Designing a minibinder against a Rhizorhabdus monooxygenase

The target was an antibiotic biosynthesis monooxygenase from Rhizorhabdus.

Target sequence: MVYVVAELSVRPGTEAEFEAVAAELMQEVRAREPEVQLYQFTKIRGRDGVYRVIERYASEAALEKHMAEPHLRAAMEKMGPLLAARPQLEKCDPVGVA

Starting binder: SLSEEDRKKAEKIVAKHRFIFDEYKALMDDEEASKLKEELKKEAVEEILKALKGKMSREEAEKFVEEFFDNN

Here is the predicted structure of the unmutated complex.
């Protein structure tokens, strides 16, 4: 079981476009990738235009498969020009059994 | 010489490839990340050459990608 947490910041005025792409991506992940157990874009309260992406994969293999999906690549191509800063991502192991 | 509009178009192309690299490098080892980085830079060069249709030489596009991808 692997967790990934990301922080993404978008340029002012691009929030609606970013969120539309994120919604489409979340829909495709949920429909096509059953081994992705959690895949949620969230807004950070009090920080306009800053998002936390919270992800959980059943295995390292599930993460590797997700990274190869064409729908992920397509979403990233749309999101990249909207970003105000380089993204930050961390792979995380669970503490204990949840 | 490149217009401001054409320069911004080239910058957007590199920005999307760079975002893909930034997302993936955190999730792979250094050797895999290095190979992916070079592939994405090459893809950005080809896309720039197509989008700008002779307004930028291959050498100019390669320099642009190298500078923008690594230093911005």

Every structure and binding outcome described here was predicted by computation, not measured.

Trial 1. A15Q, H17Y and I20V together increased predicted affinity over the starting design. In the binder's first helix, Gln15 rested against target Pro81, which alanine had only grazed, and Tyr17 brushed target Arg73. Val20 kept isoleucine's contacts with target Arg73 and Met76. No swap could be credited alone, and all three entered the running best.

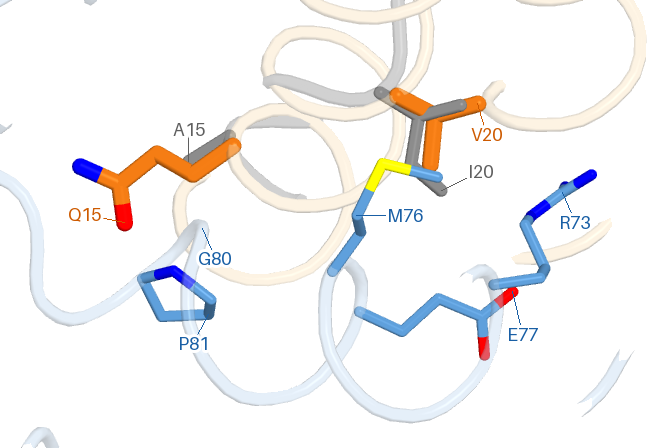
I20V and A15Q near target Arg73, Met76 and Pro81, with old side chains gray, new ones orange and target residues blue. Only one of the repeated predictions is pictured each time, with dashes for its possible hydrogen bonds; the description keeps to bonds found in a majority of the models.

Trial 2. With Q15E, R18K and N72V, predicted affinity fell sharply. Gln15 had touched target Pro81, while Arg18 and, faintly, Asn72 had met target Arg86. The variant could not be placed reliably, leaving the cause unknown, and it was dropped.

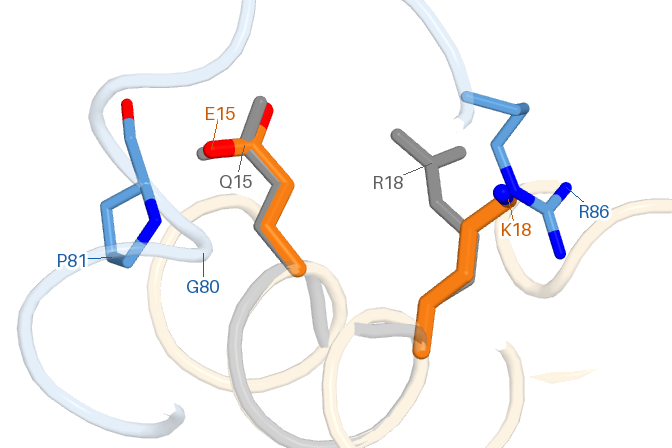
Q15E and R18K laid onto the earlier pose, near target Pro81 and Arg86.

Trial 3. E23V alone outperformed the running best by a wide margin in silico. Glu23 had lain against target Met76 and Leu89; valine kept both and added Met67. Nearby, binder Leu27 traded target Leu63 for Val4 and gained a backbone hydrogen bond to Lys91. Burying a carboxylate among greasy side chains is costly, so a small hydrophobic residue probably suited this patch better. Val23 was carried forward.

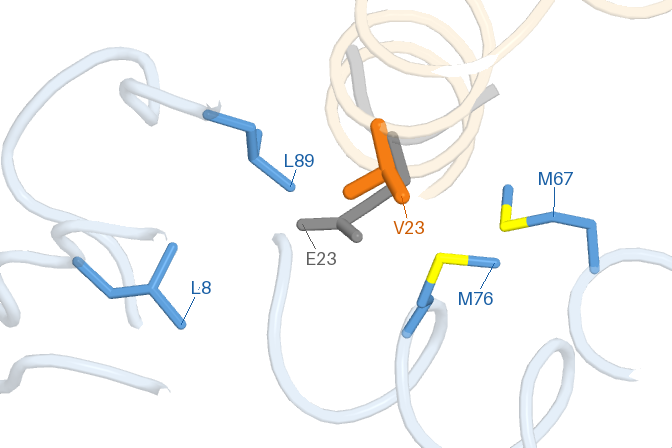
E23V among target Leu8, Met67, Met76 and Leu89.

Trial 4. Predicted affinity decreased with F19I, D22E and A26L. Binder Phe19 had occupied a hydrophobic pocket formed by target Leu8, Met76, Met79, Gly80, Leu83 and Pro87; isoleucine lost Leu8, Met79 and Gly80. Glu22 preserved the salt bridge to target Arg86, and Leu26 reached beyond target Leu89 to Val4, Met67 and Glu90. These gains may not have offset the emptier pocket, and the swaps were discarded.

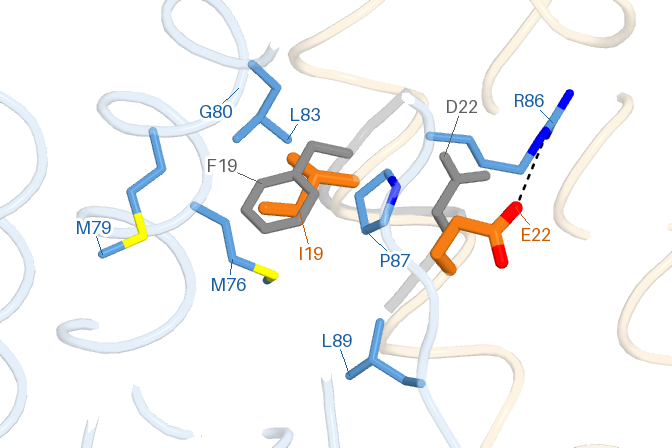
F19I and D22E near target Met76, Leu83, Arg86 and Pro87.

Trial 5. K16W, Y24V and A26W underperformed badly in silico and were not kept. Lys16 had lain against target Glu77 and Pro81, Tyr24 had hydrogen-bonded to the backbone of target Met67, and Ala26 had faced target Leu89. Bulky tryptophans may have crowded the interface, but no dependable complex emerged to show it.

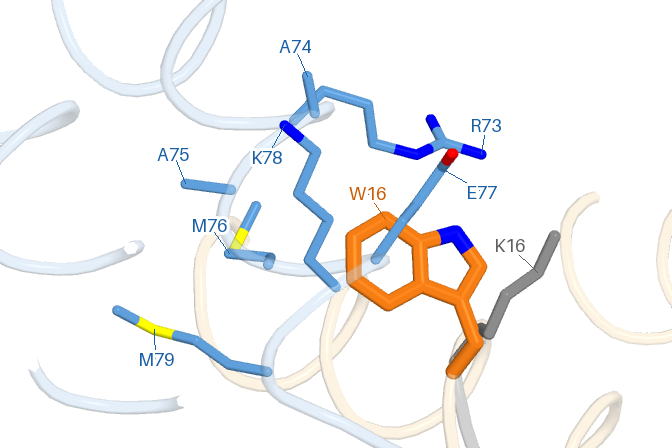
K16W laid onto the earlier pose, beside target Arg73, Met76 and Glu77.

Trial 6. F19M, L27I and L40Q left predicted affinity about level. Met19 held much of the pocket but missed target Leu8 and Met79. Ile27 exchanged target Val4 for Leu63 and lost the backbone bond to Lys91, while Gln40, in the second helix, gained a hydrogen bond to target Arg73. Gains and losses may have cancelled, and the running best stood.

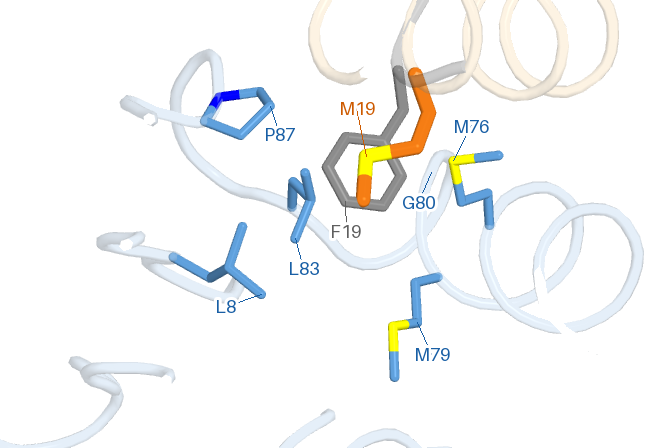
F19M among target Leu8, Met76, Met79 and Leu83.

Trial 7. A large decrease in predicted affinity followed R18D, F19V and E43Q. Asp18 replaced a like-charge pairing with a salt bridge to target Arg86, but Val19 retained only target Gly80 and Leu83. Gln43 reduced a salt bridge with target Arg73 to a hydrogen bond. An underfilled pocket was a plausible cause, and the variant was rejected.

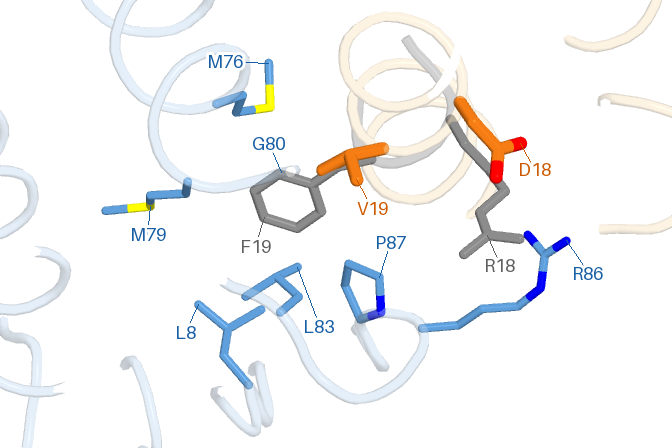
F19V and R18D near target Met76, Gly80, Leu83 and Arg86.

Trial 8. Q15L, R18D and F69D underperformed the running best in silico and were set aside. Leu15 still touched target Pro81, but this time Asp18 made no lasting contact, and Asp69, in the third helix, lost phenylalanine's faint touch on target Arg86. Placing an opposite charge nearby did not guarantee a salt bridge.

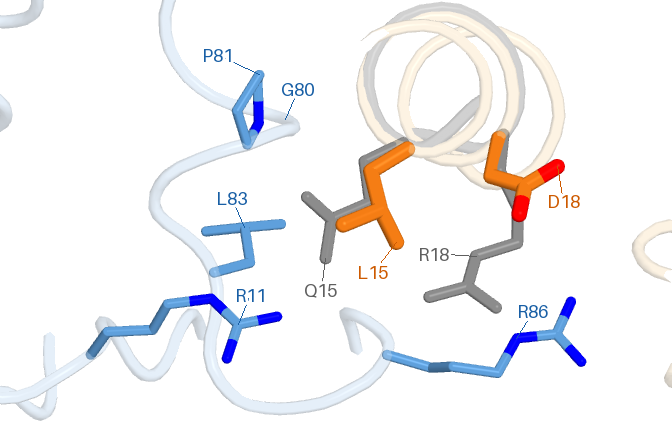
Q15L and R18D near target Pro81 and Arg86.

Trial 9. On its own, A26Y lowered predicted affinity greatly and was dropped. Alanine had sat against Leu89 on a target strand, and with tyrosine no trustworthy binding arrangement was found. Leucine had fitted here in a less favorable design, whereas tryptophan had also accompanied an unresolved complex, suggesting too little room for an aromatic ring.

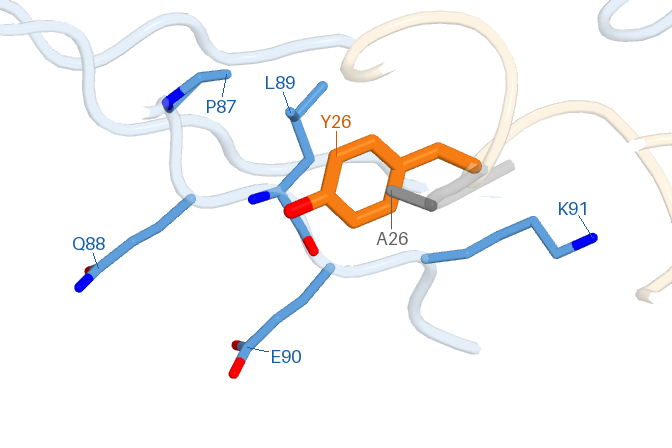
A26Y laid onto the earlier pose, beside target Gln88, Leu89 and Glu90.

Trial 10. Combining Q15L, R18D and F19V decreased predicted affinity steeply. Leu15 only skimmed target Gly80 and Pro81, and Asp18 bridged to target Arg86. Val19 again reached just Gly80 and Leu83 in the target pocket. Trial 8 had shared the other two swaps and suffered less, which pointed toward Val19. The running best was unchanged.

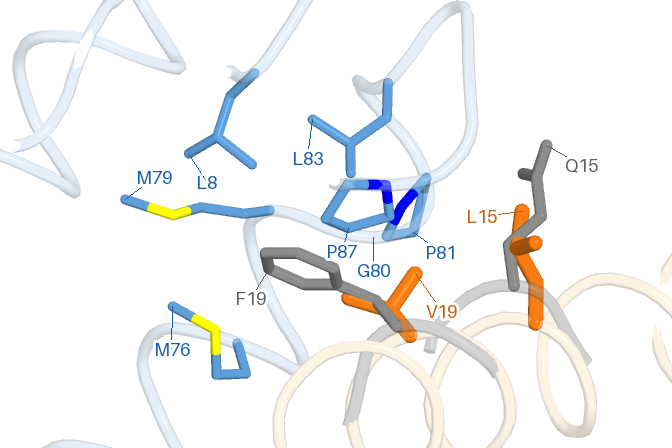
F19V and Q15L near target Met76, Gly80, Pro81 and Leu83.

Trial 11. Y24H, E32K and K41E outperformed the running best in silico. His24 kept tyrosine's hydrogen bond to the backbone of target Met67 while giving up Met76. Lys32 came just within reach of target Glu64, possibly a favorable charge pairing, and Glu41 made no lasting contact. Elsewhere, binder Gln15 gained target Gly80 and a hydrogen bond to the Leu83 backbone, and binder Leu27 gained target Leu89. Credit could not be divided, and all three swaps were carried forward.

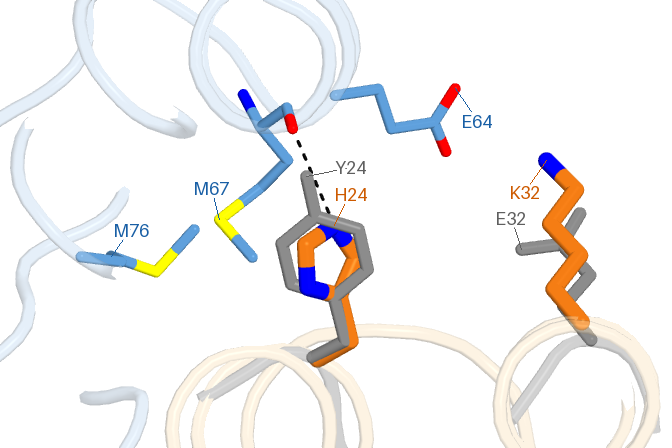
Y24H and E32K near target Glu64, Met67 and Met76.

Trial 12. Predicted affinity dropped far with Q15E, F19L and L40Y, so none was kept. Glu15 lost target Gly80 and the bond to the Leu83 backbone, perhaps because a carboxylate cannot donate a hydrogen bond as glutamine can. Leu19 held the pocket except for target Leu8, and Tyr40, like leucine, only brushed target Arg73.

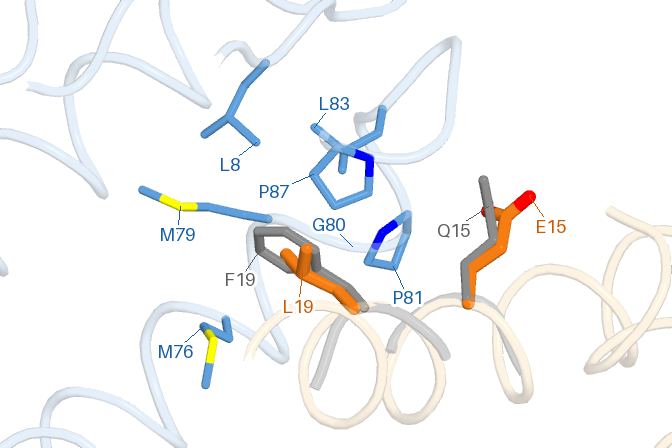
F19L and Q15E near target Leu8, Gly80, Pro81 and Leu83.

Trial 13. F19Y, V20W and L27I were discarded after underperforming heavily in silico. Tyr19 lost target Leu8, Met76 and Met79 and touched Arg86 instead, suggesting that its hydroxyl was ill suited to the hydrophobic pocket. Trp20 added target Leu72, but Ile27 again lacked the backbone bond to target Lys91.

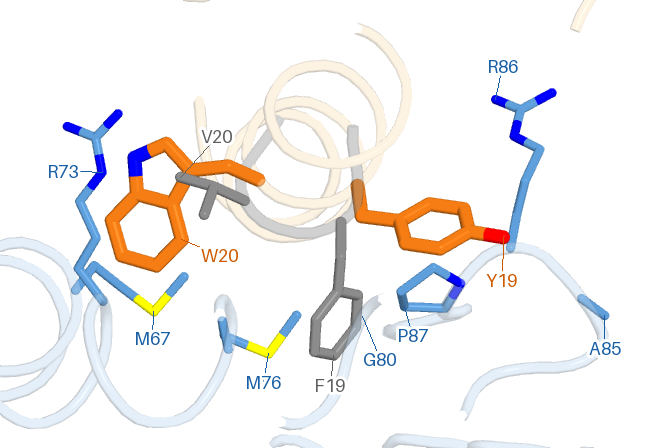
F19Y and V20W near target Arg73, Met76, Gly80 and Arg86.

Trial 14. F19I, D22Y and H24M brought a large fall in predicted affinity. Ile19 missed target Leu8 and Met79, Tyr22 replaced the salt bridge to target Arg86 with a hydrogen bond, and Met24 lost the hydrogen bond to target Met67. Any of these losses could have mattered, and the running best stayed.

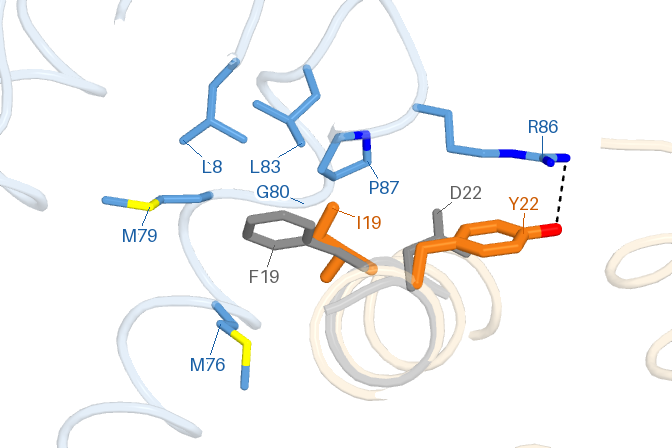
F19I and D22Y near target Leu8, Met79, Arg86 and Pro87.

Trial 15. Predicted affinity was essentially unchanged by K8E, K53P and M56F. Binder position 8, in the first helix, and loop positions 53 and 56 had no sustained target contact before or after, which probably explained the indifference. The swaps were not adopted.

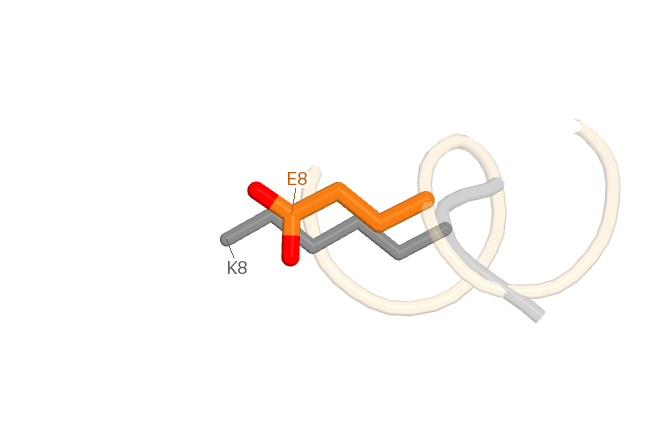
K8E, with no target residue close enough to be drawn.

Trial 16. K16I, F19L and F21Q sharply underperformed in silico and were dropped. Ile16 kept target Glu77 and Pro81 but gave up lysine's positive charge beside the glutamate. Leu19 again missed target Leu8, and Gln21 lost a glancing contact with target Arg86. Binder Gln15 also lost its bond to target Leu83. Since Met19 had missed Leu8 without an overall penalty, that gap alone did not explain the fall.

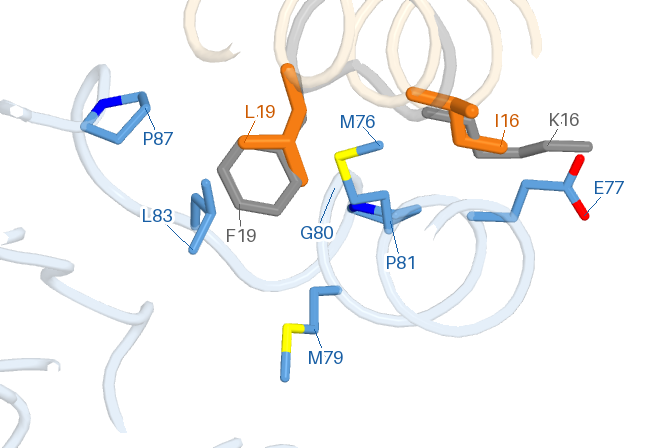
F19L and K16I near target Met76, Glu77, Pro81 and Leu83.

Trial 17. F21Y alone performed on a par with the running best in silico and was not retained. Either ring only grazed target Arg86, so the added hydroxyl apparently had little to act on.

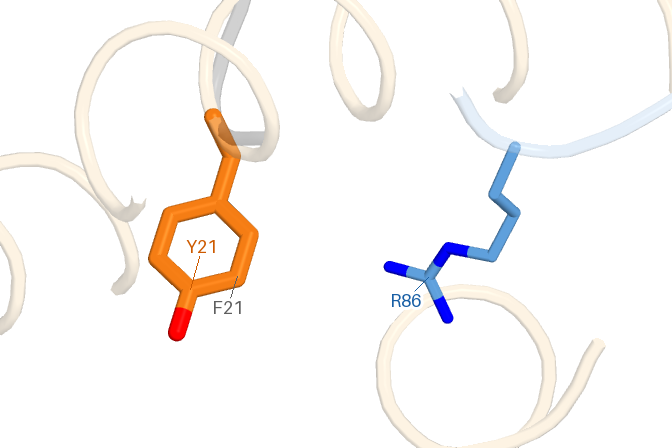
F21Y beside target Arg86.

Trial 18. With R18P, H24Q and N72R, predicted affinity decreased greatly, and the variant was rejected. Pro18 lost contact with target Arg86 and may have distorted the first helix. Gln24 preserved the hydrogen bond to target Met67. Arg72 formed a backbone hydrogen bond to target Arg86 but also set a like charge beside it.

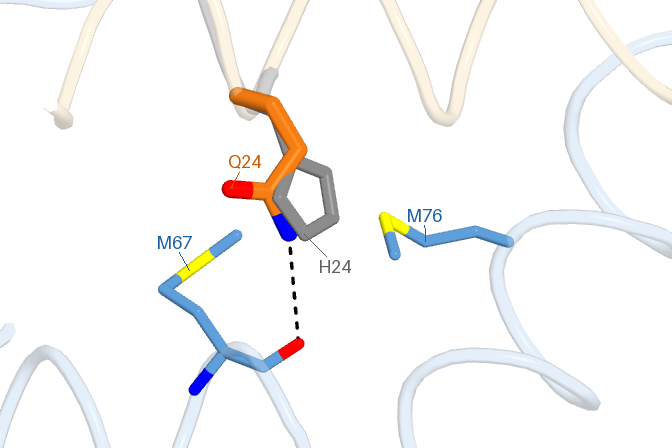
H24Q near target Met67 and Met76.

The best design overall came from trial 11. It carried A15Q, H17Y, I20V, E23V, Y24H, E32K and K41E, and far outperformed the starting design in silico, with a confidently modelled interface.

Final binder: SLSEEDRKKAEKIVQKYRFVFDVHKALMDDEKASKLKEELEKEAVEEILKALKGKMSREEAEKFVEEFFDNN

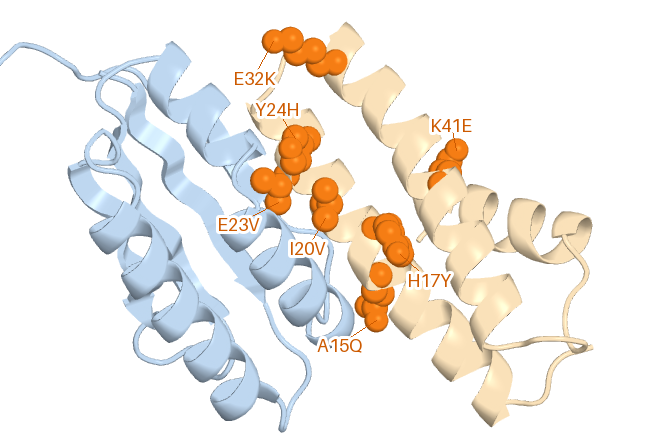
The whole final complex, with the target pale blue, the binder pale orange and side chains differing from the start as orange spheres.

The predictions favored a binder whose first helix presented well-fitted hydrophobic side chains. Phenylalanine at binder position 19 filled the pocket around target Leu8, Met76 and Leu83 most fully; methionine appeared tolerable, while every variant with valine, isoleucine, leucine or tyrosine there underperformed, always alongside other swaps. The clearest single lesson was valine instead of glutamate at position 23, against target Met67, Met76 and Leu89. Nearby, the favored binder had valine at 20, a small residue at 26 and leucine at 27.

Around this core, the predictions favored hydrogen-bond donors at binder positions 15 and 24 for the backbone of target Leu83 and Met67, and acidic residues at 22 and 43 for target Arg86 and Arg73, though none was tested alone. They argued against an aromatic ring at 26, a buried charge at 23 and an underfilled pocket at 19, and showed no benefit from replacing binder Arg18, despite its like charge beside target Arg86.